# Nanobody variants against an acyl carrier protein

The target was an acyl carrier protein from Sphingomonadaceae.

Target sequence: MEQSRAAILETIQGIVESVLGVPGVAMTEDTTAQDVDGWDSLTHVQIIVAIEQHYNIRFSFSEVAQLENAGSLIDAVLRHTGG

Starting nanobody (both chains numbered sequentially): QVQLVESGGGPVEAGGSLRLSCAASGRTDDIQLMAWFRQAPGKEREFLSVLLWSSGLTSIADSVKGRFTMSRDPAKITVYLQMNGLKPEDTAVYYCAALTSVRLPPLPSVSAWDDWGQGTQVTVSS

Folding the sequences together gives this model.
């Protein structure tokens, strides 16, 4: 089943809110980790593994190293889910 | 289940360095995360670091950031803890842990982790 960018962004937003324990994190494709309070190296690991579990995928080292913002994270998800 | 064996501990002088190893065996395909903890005498186990097995992404606890680093060797299914600038307060039993569960509890919690090694003693003399 193909996933739209908007649907993936909504899923990522929900995961970020859940990991950080906060509601109402307003994300766009341009949002970076620095834009979101509580998004640090530990919660980054938690967010990435939660995304992997949600989609039943595993990101490579290079994919994780190339993440710049929510848009690049959506790109990585789509690469694995056929979008 | 995953079997974990730590090694590399021992006596070391303050200011020195050690590299700990933790070799995993058994159902290692299920490993999602690996971590290092330590337990000083009379203290609770303290979270030190975590590694995401798929990518090698790591996080280090603030208390040891800048002195300790975590890494892996995928071919040996082994994680390492490089400890530099060792201090007497680093004296502890160091434990390796693995997470294979689907649910993701708070990672610094001891209860988050499914399998544990027996530990390796690090003793830092002043």
């Amino acid at each position: 089943m193909e996933q739209s960018r908007a649907a993936i962004l909504e899923t990522i937003q929900g995961i970020v809110e859940s990991v950080l324990g906060v509601p109402g994190v307003a994300m766009t494709e341009d949002t970076t980790a620095q834009d979101v309070d509580g998004w640090d190296s530990l919660t980054h690991v938690q967010i990435i593994v939660a995304i992997e579990q949600h989609y039943n995928i595993r990101f490579s080292f290079s994919e994780v190293a190339q993440l710049e913002n929510a848009g690049s994270l959506i790109d990585a998800v789509l690469r694995h889910t056929g979008g | 289940q995953v079997q974990l064996v730590e090694s590399g501990g021992g006596p070391v002088e303050a200011g020195g360095s050690l590299r700990l190893s933790c070799a995993a065996s058994g159902r290692t395909d299920d490993i999602q995360l690996m971590a290092w903890f330590r337990q000083a005498p009379g203290k609770e186990r303290e979270f030190l670091s975590v590694l995401l097995w798929s990518s090698g992404l790591t996080s280090i606890a603030d208390s040891v950031k800048g002195r300790f680093t975590m890494s892996r060797d995928p071919a040996k299914i082994t994680v390492y803890l490089q400890m530099n600038g060792l201090k007497p307060e680093d004296t502890a039993v160091y434990y390796c842990a693995a997470l294979t569960s689907v649910r993701l509890p708070p990672l610094p919690s001891v209860s988050a982790w499914d399998d544990w090694g027996q530990g390796t003693q690090v003793t830092v003399s002043s």

All structures and outcomes were computed, and none was measured in the laboratory.

## 1. S59D + L104D + L107T

Ser59 in the binder's CDR2 lay against target Ser41 and Leu42, hydrogen bonding to the former and to the latter's backbone. In CDR3, Leu104 contacted target Gln46, Val49 and Ala50, and Leu107 contacted target Leu42 and Gln46. The mutant ranked far lower than the starting design, which remained the incumbent. No reliable complex emerged. Polar or charged groups may have suited this largely nonpolar surface poorly, but the changes could not be separated.

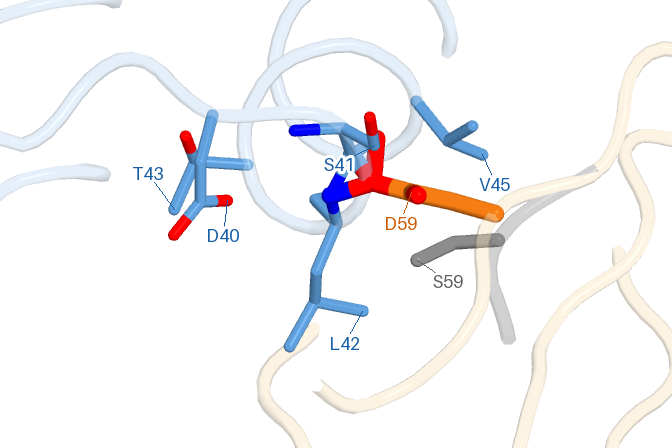
S59D near target Asp40, Ser41 and Leu42, with the old side chain gray, the new one orange and target residues blue. These views use one predicted model apiece and draw its polar contacts as dashes; some don't hold up in repeat predictions, and the text doesn't count them.

## 2. L57N + S59T + L104Y

Binder Leu57 in CDR2 rested on target His44, Val45 and Val64, while Ser59 and Leu104 made the contacts just described. Predicted binding was far weaker, and the incumbent stayed. The mutant could not be placed with confidence. Lost hydrophobic contact at 57 and crowding at 59 or 104 were all possible causes.

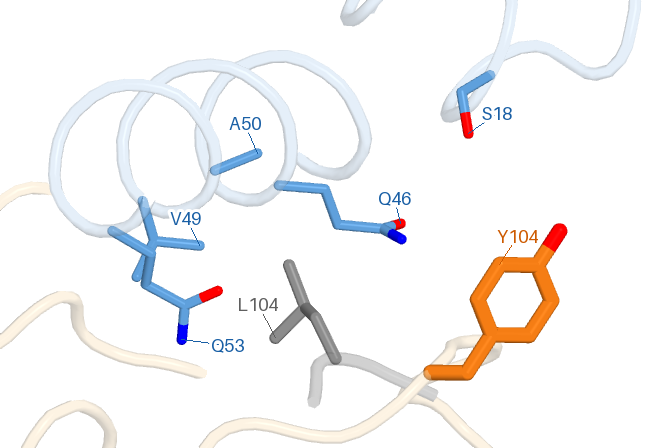
L104Y, laid onto the earlier design's pose, near target Gln46, Val49 and Ala50.

## 3. S59R

This change replaced only the binder serine that bonded to target Ser41 and Leu42. It brought a large predicted loss and was dropped. The binding geometry was uncertain, probably because a long, charged arginine could not fit where a small hydroxyl had approached the target backbone.

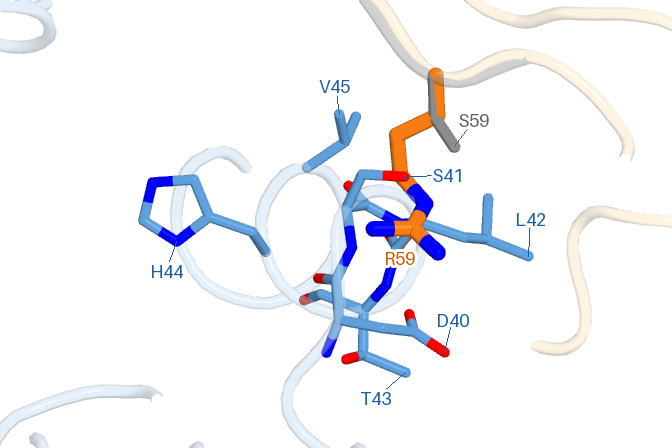
S59R, laid onto the earlier design's pose, near target Ser41, Leu42 and Val45.

## 4. P105V

Pro105 in the binder's CDR3 had no consistent target contact. The mutant was expected to be a stronger binder and became the incumbent. The backbone of Val105 hydrogen bonded to target Gln46, and binder Val102 gained contact with target Val49 and Ala50. Binder Gln32 moved from target Gln53 to Val49, and Leu104 lost its packing against target Gln46. Removing the proline ring frees a backbone NH and relaxes the chain, which may have let the loop settle against the helix.

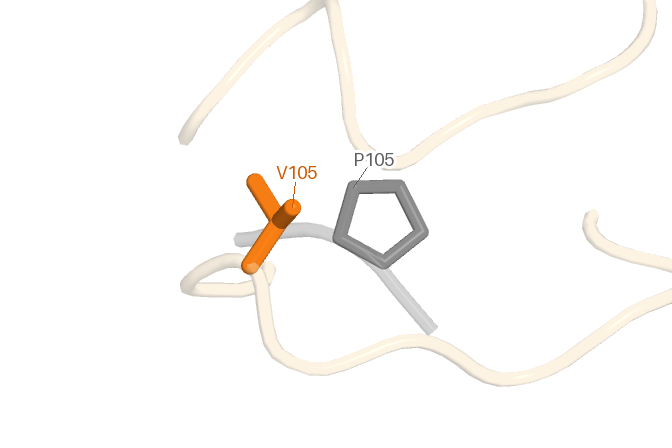
P105V, with no target residue close enough to be drawn.

## 5. S54I

Ser54 in the binder's CDR2 hydrogen bonded to target Glu52 and lay against target Arg58. The mutant ranked lower and was set aside. Ile54 contacted target Ser60 instead, and neighboring contacts shifted, with binder Gln32 and Leu52 both leaving target Val49. A side chain unable to hydrogen bond probably suited this polar site less well.

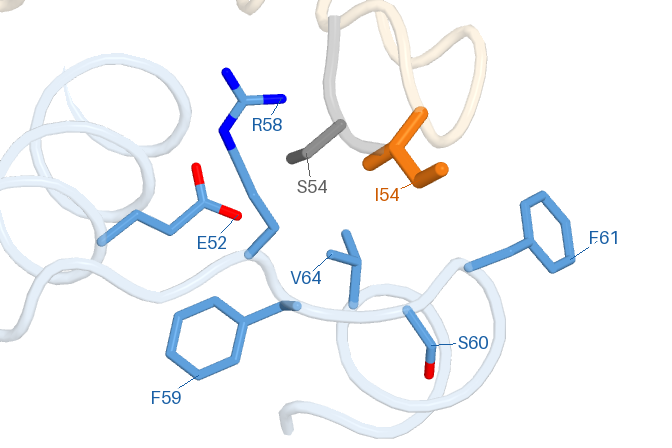
S54I near target Glu52, Arg58 and Ser60.

## 6. I31R + V102G + P106D

The backbone of Ile31 in the binder's CDR1 bonded to target Arg58. In CDR3, Val102 covered target Val49, Ala50 and Gln53, with a backbone bond to Gln53, and Pro106 grazed target Gln46. A large predicted loss left the incumbent in place. Arg31 had no steady contact, Gly102 kept only the backbone bond, and Asp106 remained peripheral. The missing valine packing and the lost bond to target Arg58 may both have contributed.

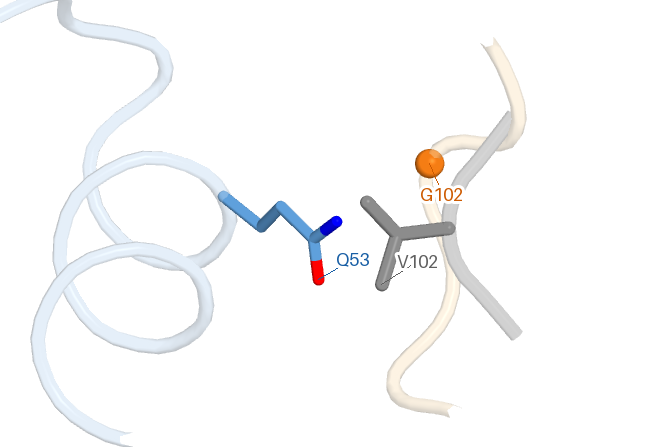
V102G near target Gln53, with the old binder laid onto the new pose.

## 7. L33V + S59V

Leu33 in the binder's CDR1 contacted target Val49, and Ser59 bonded to target Ser41 and Leu42. The mutant was expected to be a much weaker binder and was not kept. Both valines retained the packing of their predecessors, but the hydrogen bonds at 59 disappeared. The missing hydroxyl was the likelier cause, although neither change was tested alone.

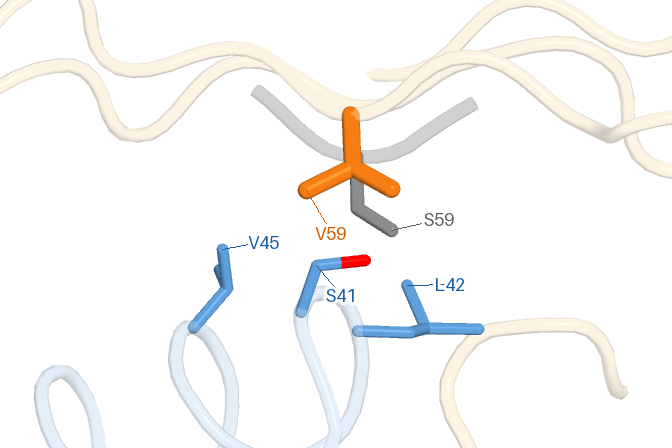
S59V near target Ser41, Leu42 and Val45.

## 8. S54H

Binder Ser54, beside target Glu52 and Arg58, was replaced by histidine. Predicted binding was essentially unchanged, so the incumbent stayed. His54 bonded to target Arg58 in place of Glu52, while binder Ile31 lost its backbone bond to that arginine and Gln32 left target Val49. The new polar contact apparently offset these losses.

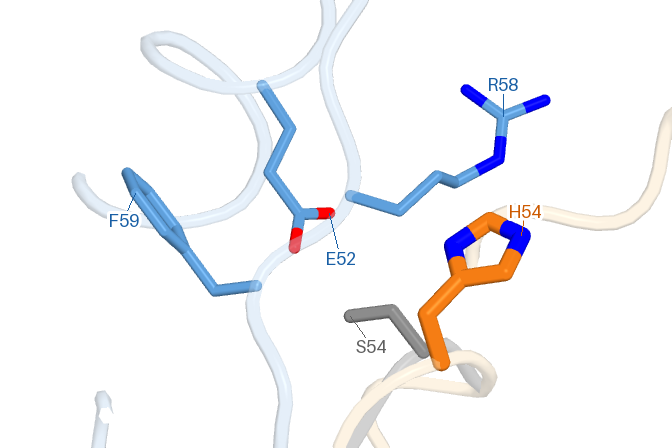
S54H near target Glu52, Arg58 and Phe59.

## 9. S54R

Arginine took the place of the same binder serine, the partner of target Glu52. This mutant ranked far lower and was discarded. No dependable pose was found. Although arginine could in principle pair with the glutamate, its length and its charge beside target Arg58 may have prevented a fit.

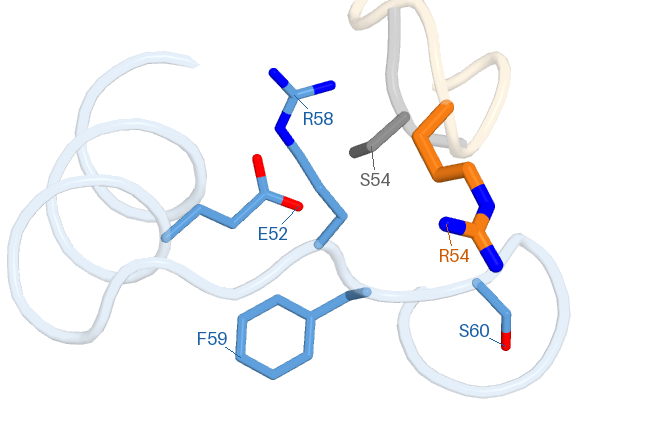
S54R near target Glu52, Arg58 and Ser60.

## 10. Q32R + L52G + S55T

Gln32 in the binder's CDR1 touched target Val49. In CDR2, Leu52 lay on target Ile48 and Val49, and Ser55 on target Val64. The result was a predicted gain, and all three changes entered the incumbent. Arg32 contacted target Val49 and Gln53, despite the like charge of target Arg58 nearby. Thr55 reached target Phe59 as well as Val64, while Gly52 only brushed target Val45. Binder Leu57 shifted from target Val45 to His44 and Ile48. Removing the leucine at 52 may have let CDR2 repack, helped by threonine's extra methyl group, but no single change could be credited.

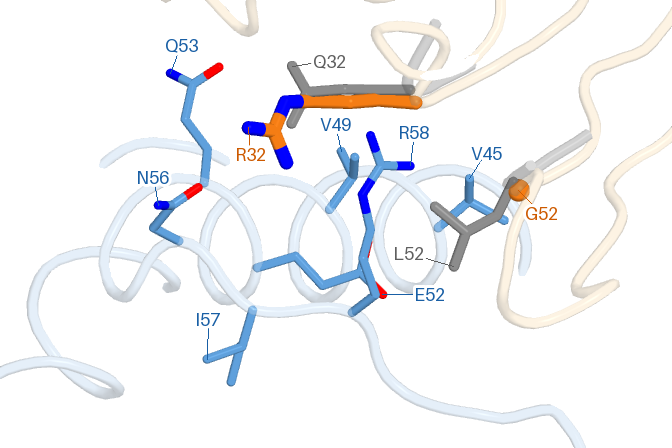
Q32R and L52G near target Val45, Val49, Gln53 and Arg58.

## 11. D30T + S54N

Asp30 in the binder's CDR1 grazed target Arg58. Binder Ser54 lay against that arginine and bonded to target Glu52 and the Phe59 backbone. Predicted binding was stronger, and the mutant became the incumbent. Thr30 stayed marginal. Asn54 kept the serine's contacts and added a hydrogen bond to target Arg58 and a backbone-to-backbone bond with target Phe61. An amide both donates and accepts hydrogen bonds, making S54N the more plausible source of the gain, though it was not isolated.

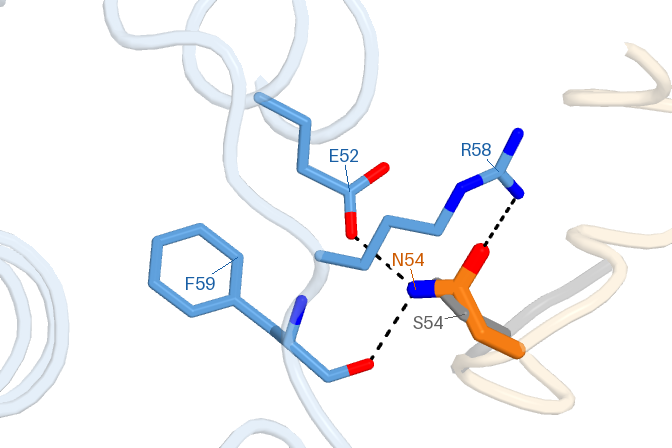
S54N near target Glu52, Arg58 and Phe59.

## 12. R32N + S101N

Binder Arg32 contacted target Val49 and Gln53, and Ser101 in CDR3 lightly touched target Gln53. The mutant ranked far below the incumbent and was dropped. Asn32 reached only target Val49, and Asn101 stayed peripheral. Binder Asn54 also lost its bonds to target Glu52, Phe59 and Phe61, suggesting that the disturbance had spread to CDR2.

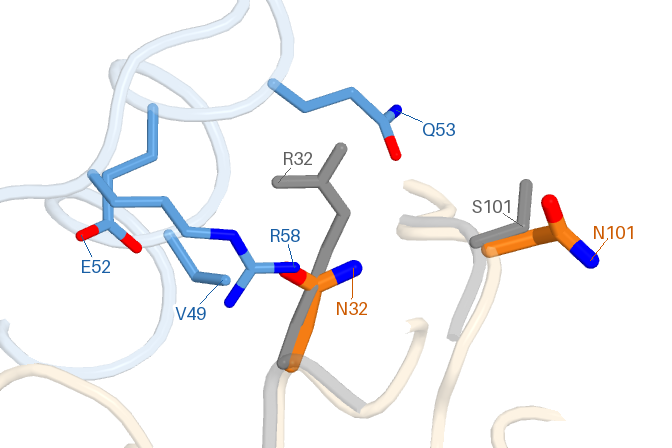
R32N and S101N near target Val49, Glu52, Gln53 and Arg58.

## 13. L104I

By this stage, binder Leu104 only skimmed target Ser18, Val19, Gln46 and Ala50. The change gave a predicted loss and was not carried forward. Ile104 made no consistent contact. Its branching near the backbone may have altered the loop, but such faint contacts did not fully explain the result.

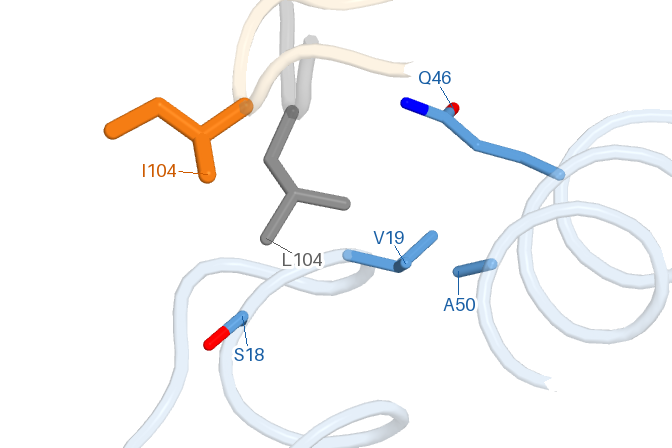
L104I near target Ser18, Val19, Gln46 and Ala50.

## 14. L107D

Binder Leu107 rested against target Leu42 and Gln46. Predicted binding was much weaker, and the incumbent was retained. Asp107 had no stable contact, and in CDR1 binder Asp29 and Ile31 lost their backbone bonds to target Arg58. A short, charged side chain probably could not cover the target leucine, allowing the nanobody to shift.

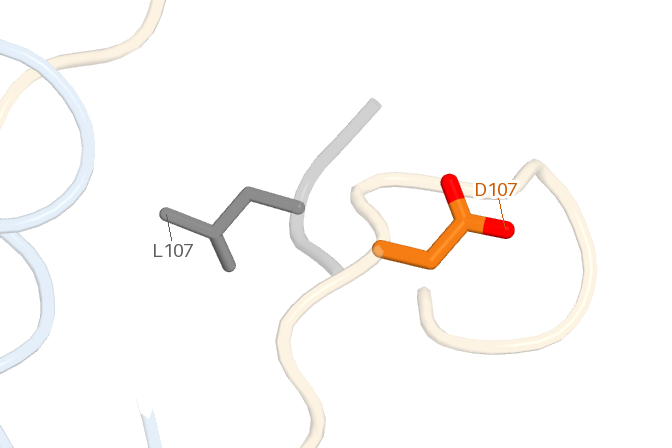
L107D, with the old binder laid onto the new pose and no target residue close enough to be drawn.

## 15. T30D + N54S + V102G

This mutant reversed the changes of mutant 11, at binder Thr30 beside target Arg58 and at the extensively bonded Asn54. It also removed the Val102 side chain from target Val49, Ala50 and Gln53. It ranked lower and was not kept. Asp30 remained marginal, Ser54 lacked the bonds to target Arg58 and Phe61, and Gly102 scarcely reached target Gln53. Binder Arg32 gained bonds to target Asn56 and the Ile57 backbone, which apparently did not compensate. The reversal alone might have accounted for the loss, so the cost of V102G remained unclear.

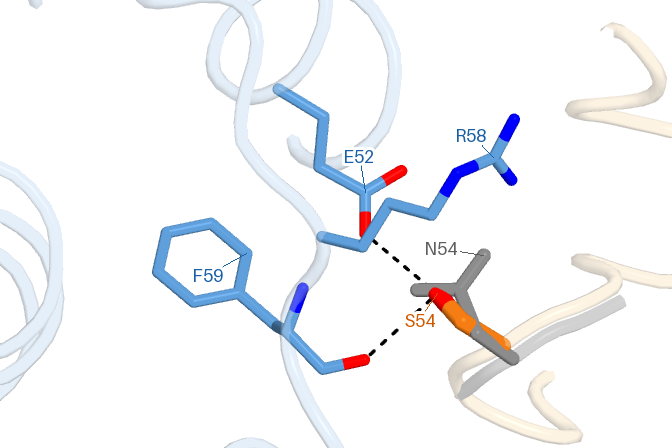
N54S near target Glu52, Arg58 and Phe59.

## 16. S59R + V102W + V105T

Binder Ser59 bonded to target Ser41 and Leu42, Val102 covered target Val49, Ala50 and Gln53, and the Val105 backbone bonded to target Gln46. A large predicted loss followed, leaving the incumbent unchanged. The complex could not be modelled reliably. S59R alone had done the same in mutant 3, so little could be learned about the other changes.

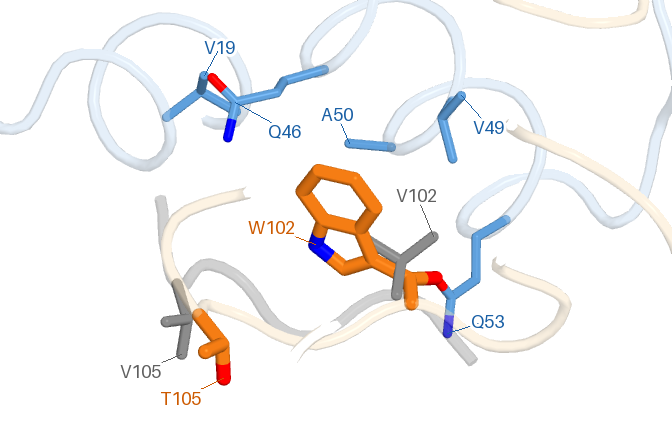
V102W and V105T near target Gln46, Val49, Ala50 and Gln53.

## 17. S59Q + L107I

Binder Ser59 and Leu107 both contacted target Leu42, the serine also reaching target Ser41 and the leucine target Gln46. The mutant was expected to be a far weaker binder and was discarded. Both replacements kept the packing, but Gln59 formed none of the serine's hydrogen bonds. Binder Asn54 also lost its bonds to target Glu52, Arg58 and Phe59. The longer glutamine may have displaced CDR2, although a contribution from L107I could not be excluded.

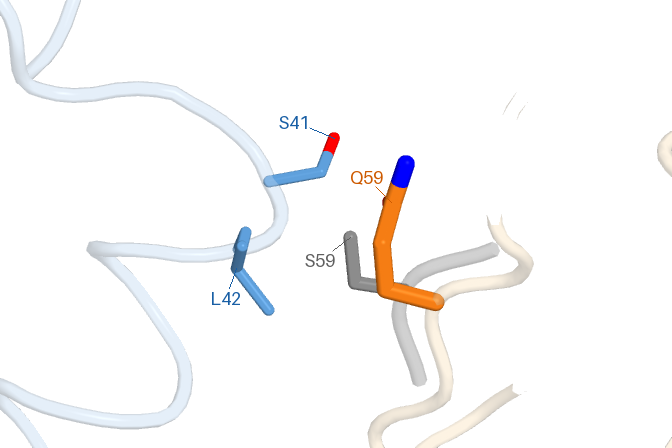
S59Q near target Ser41 and Leu42.

## The best design and the target's preferences

Mutant 11 was the best design, carrying D30T + Q32R + L52G + S54N + S55T + P105V. It ranked far higher than the starting nanobody, and its interface was predicted with confidence.

Final sequence: QVQLVESGGGPVEAGGSLRLSCAASGRTDTIRLMAWFRQAPGKEREFLSVLGWNTGLTSIADSVKGRFTMSRDPAKITVYLQMNGLKPEDTAVYYCAALTSVRLVPLPSVSAWDDWGQGTQVTVSS

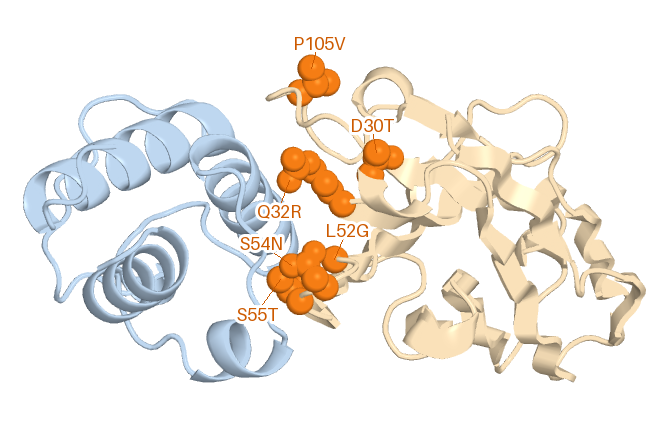
The final complex, with the target pale blue, the binder pale orange and side chains that differ from the start shown as orange spheres.

The predictions favored nonpolar cover for the target's helical face, with compact hydrogen-bonding residues at either end. At target Ser41 and Leu42, they favored serine at binder position 59. Every mutant that replaced it ranked far lower, though only arginine was tested alone. At target Glu52 and the Arg58 loop, they favored a neutral polar residue at binder position 54: asparagine appeared best, serine and histidine were comparable, and isoleucine and especially arginine were worse.

On the helical face, the preferred design placed Leu107, Pro108 and framework Phe47 on target Leu42, and Leu33 and Val102 on target Val49. Binder Thr55 and Leu57 covered target Val64 and its neighbors, with glycine at 52 and Arg32 against target Gln53, although Arg32, Gly52 and Thr55 were gained only as a group. In CDR3, the predictions favored valine over proline at 105 and leucine over isoleucine at 104. They argued most clearly against arginine at binder positions 54 and 59, and against exchanging Leu107 for an acidic residue.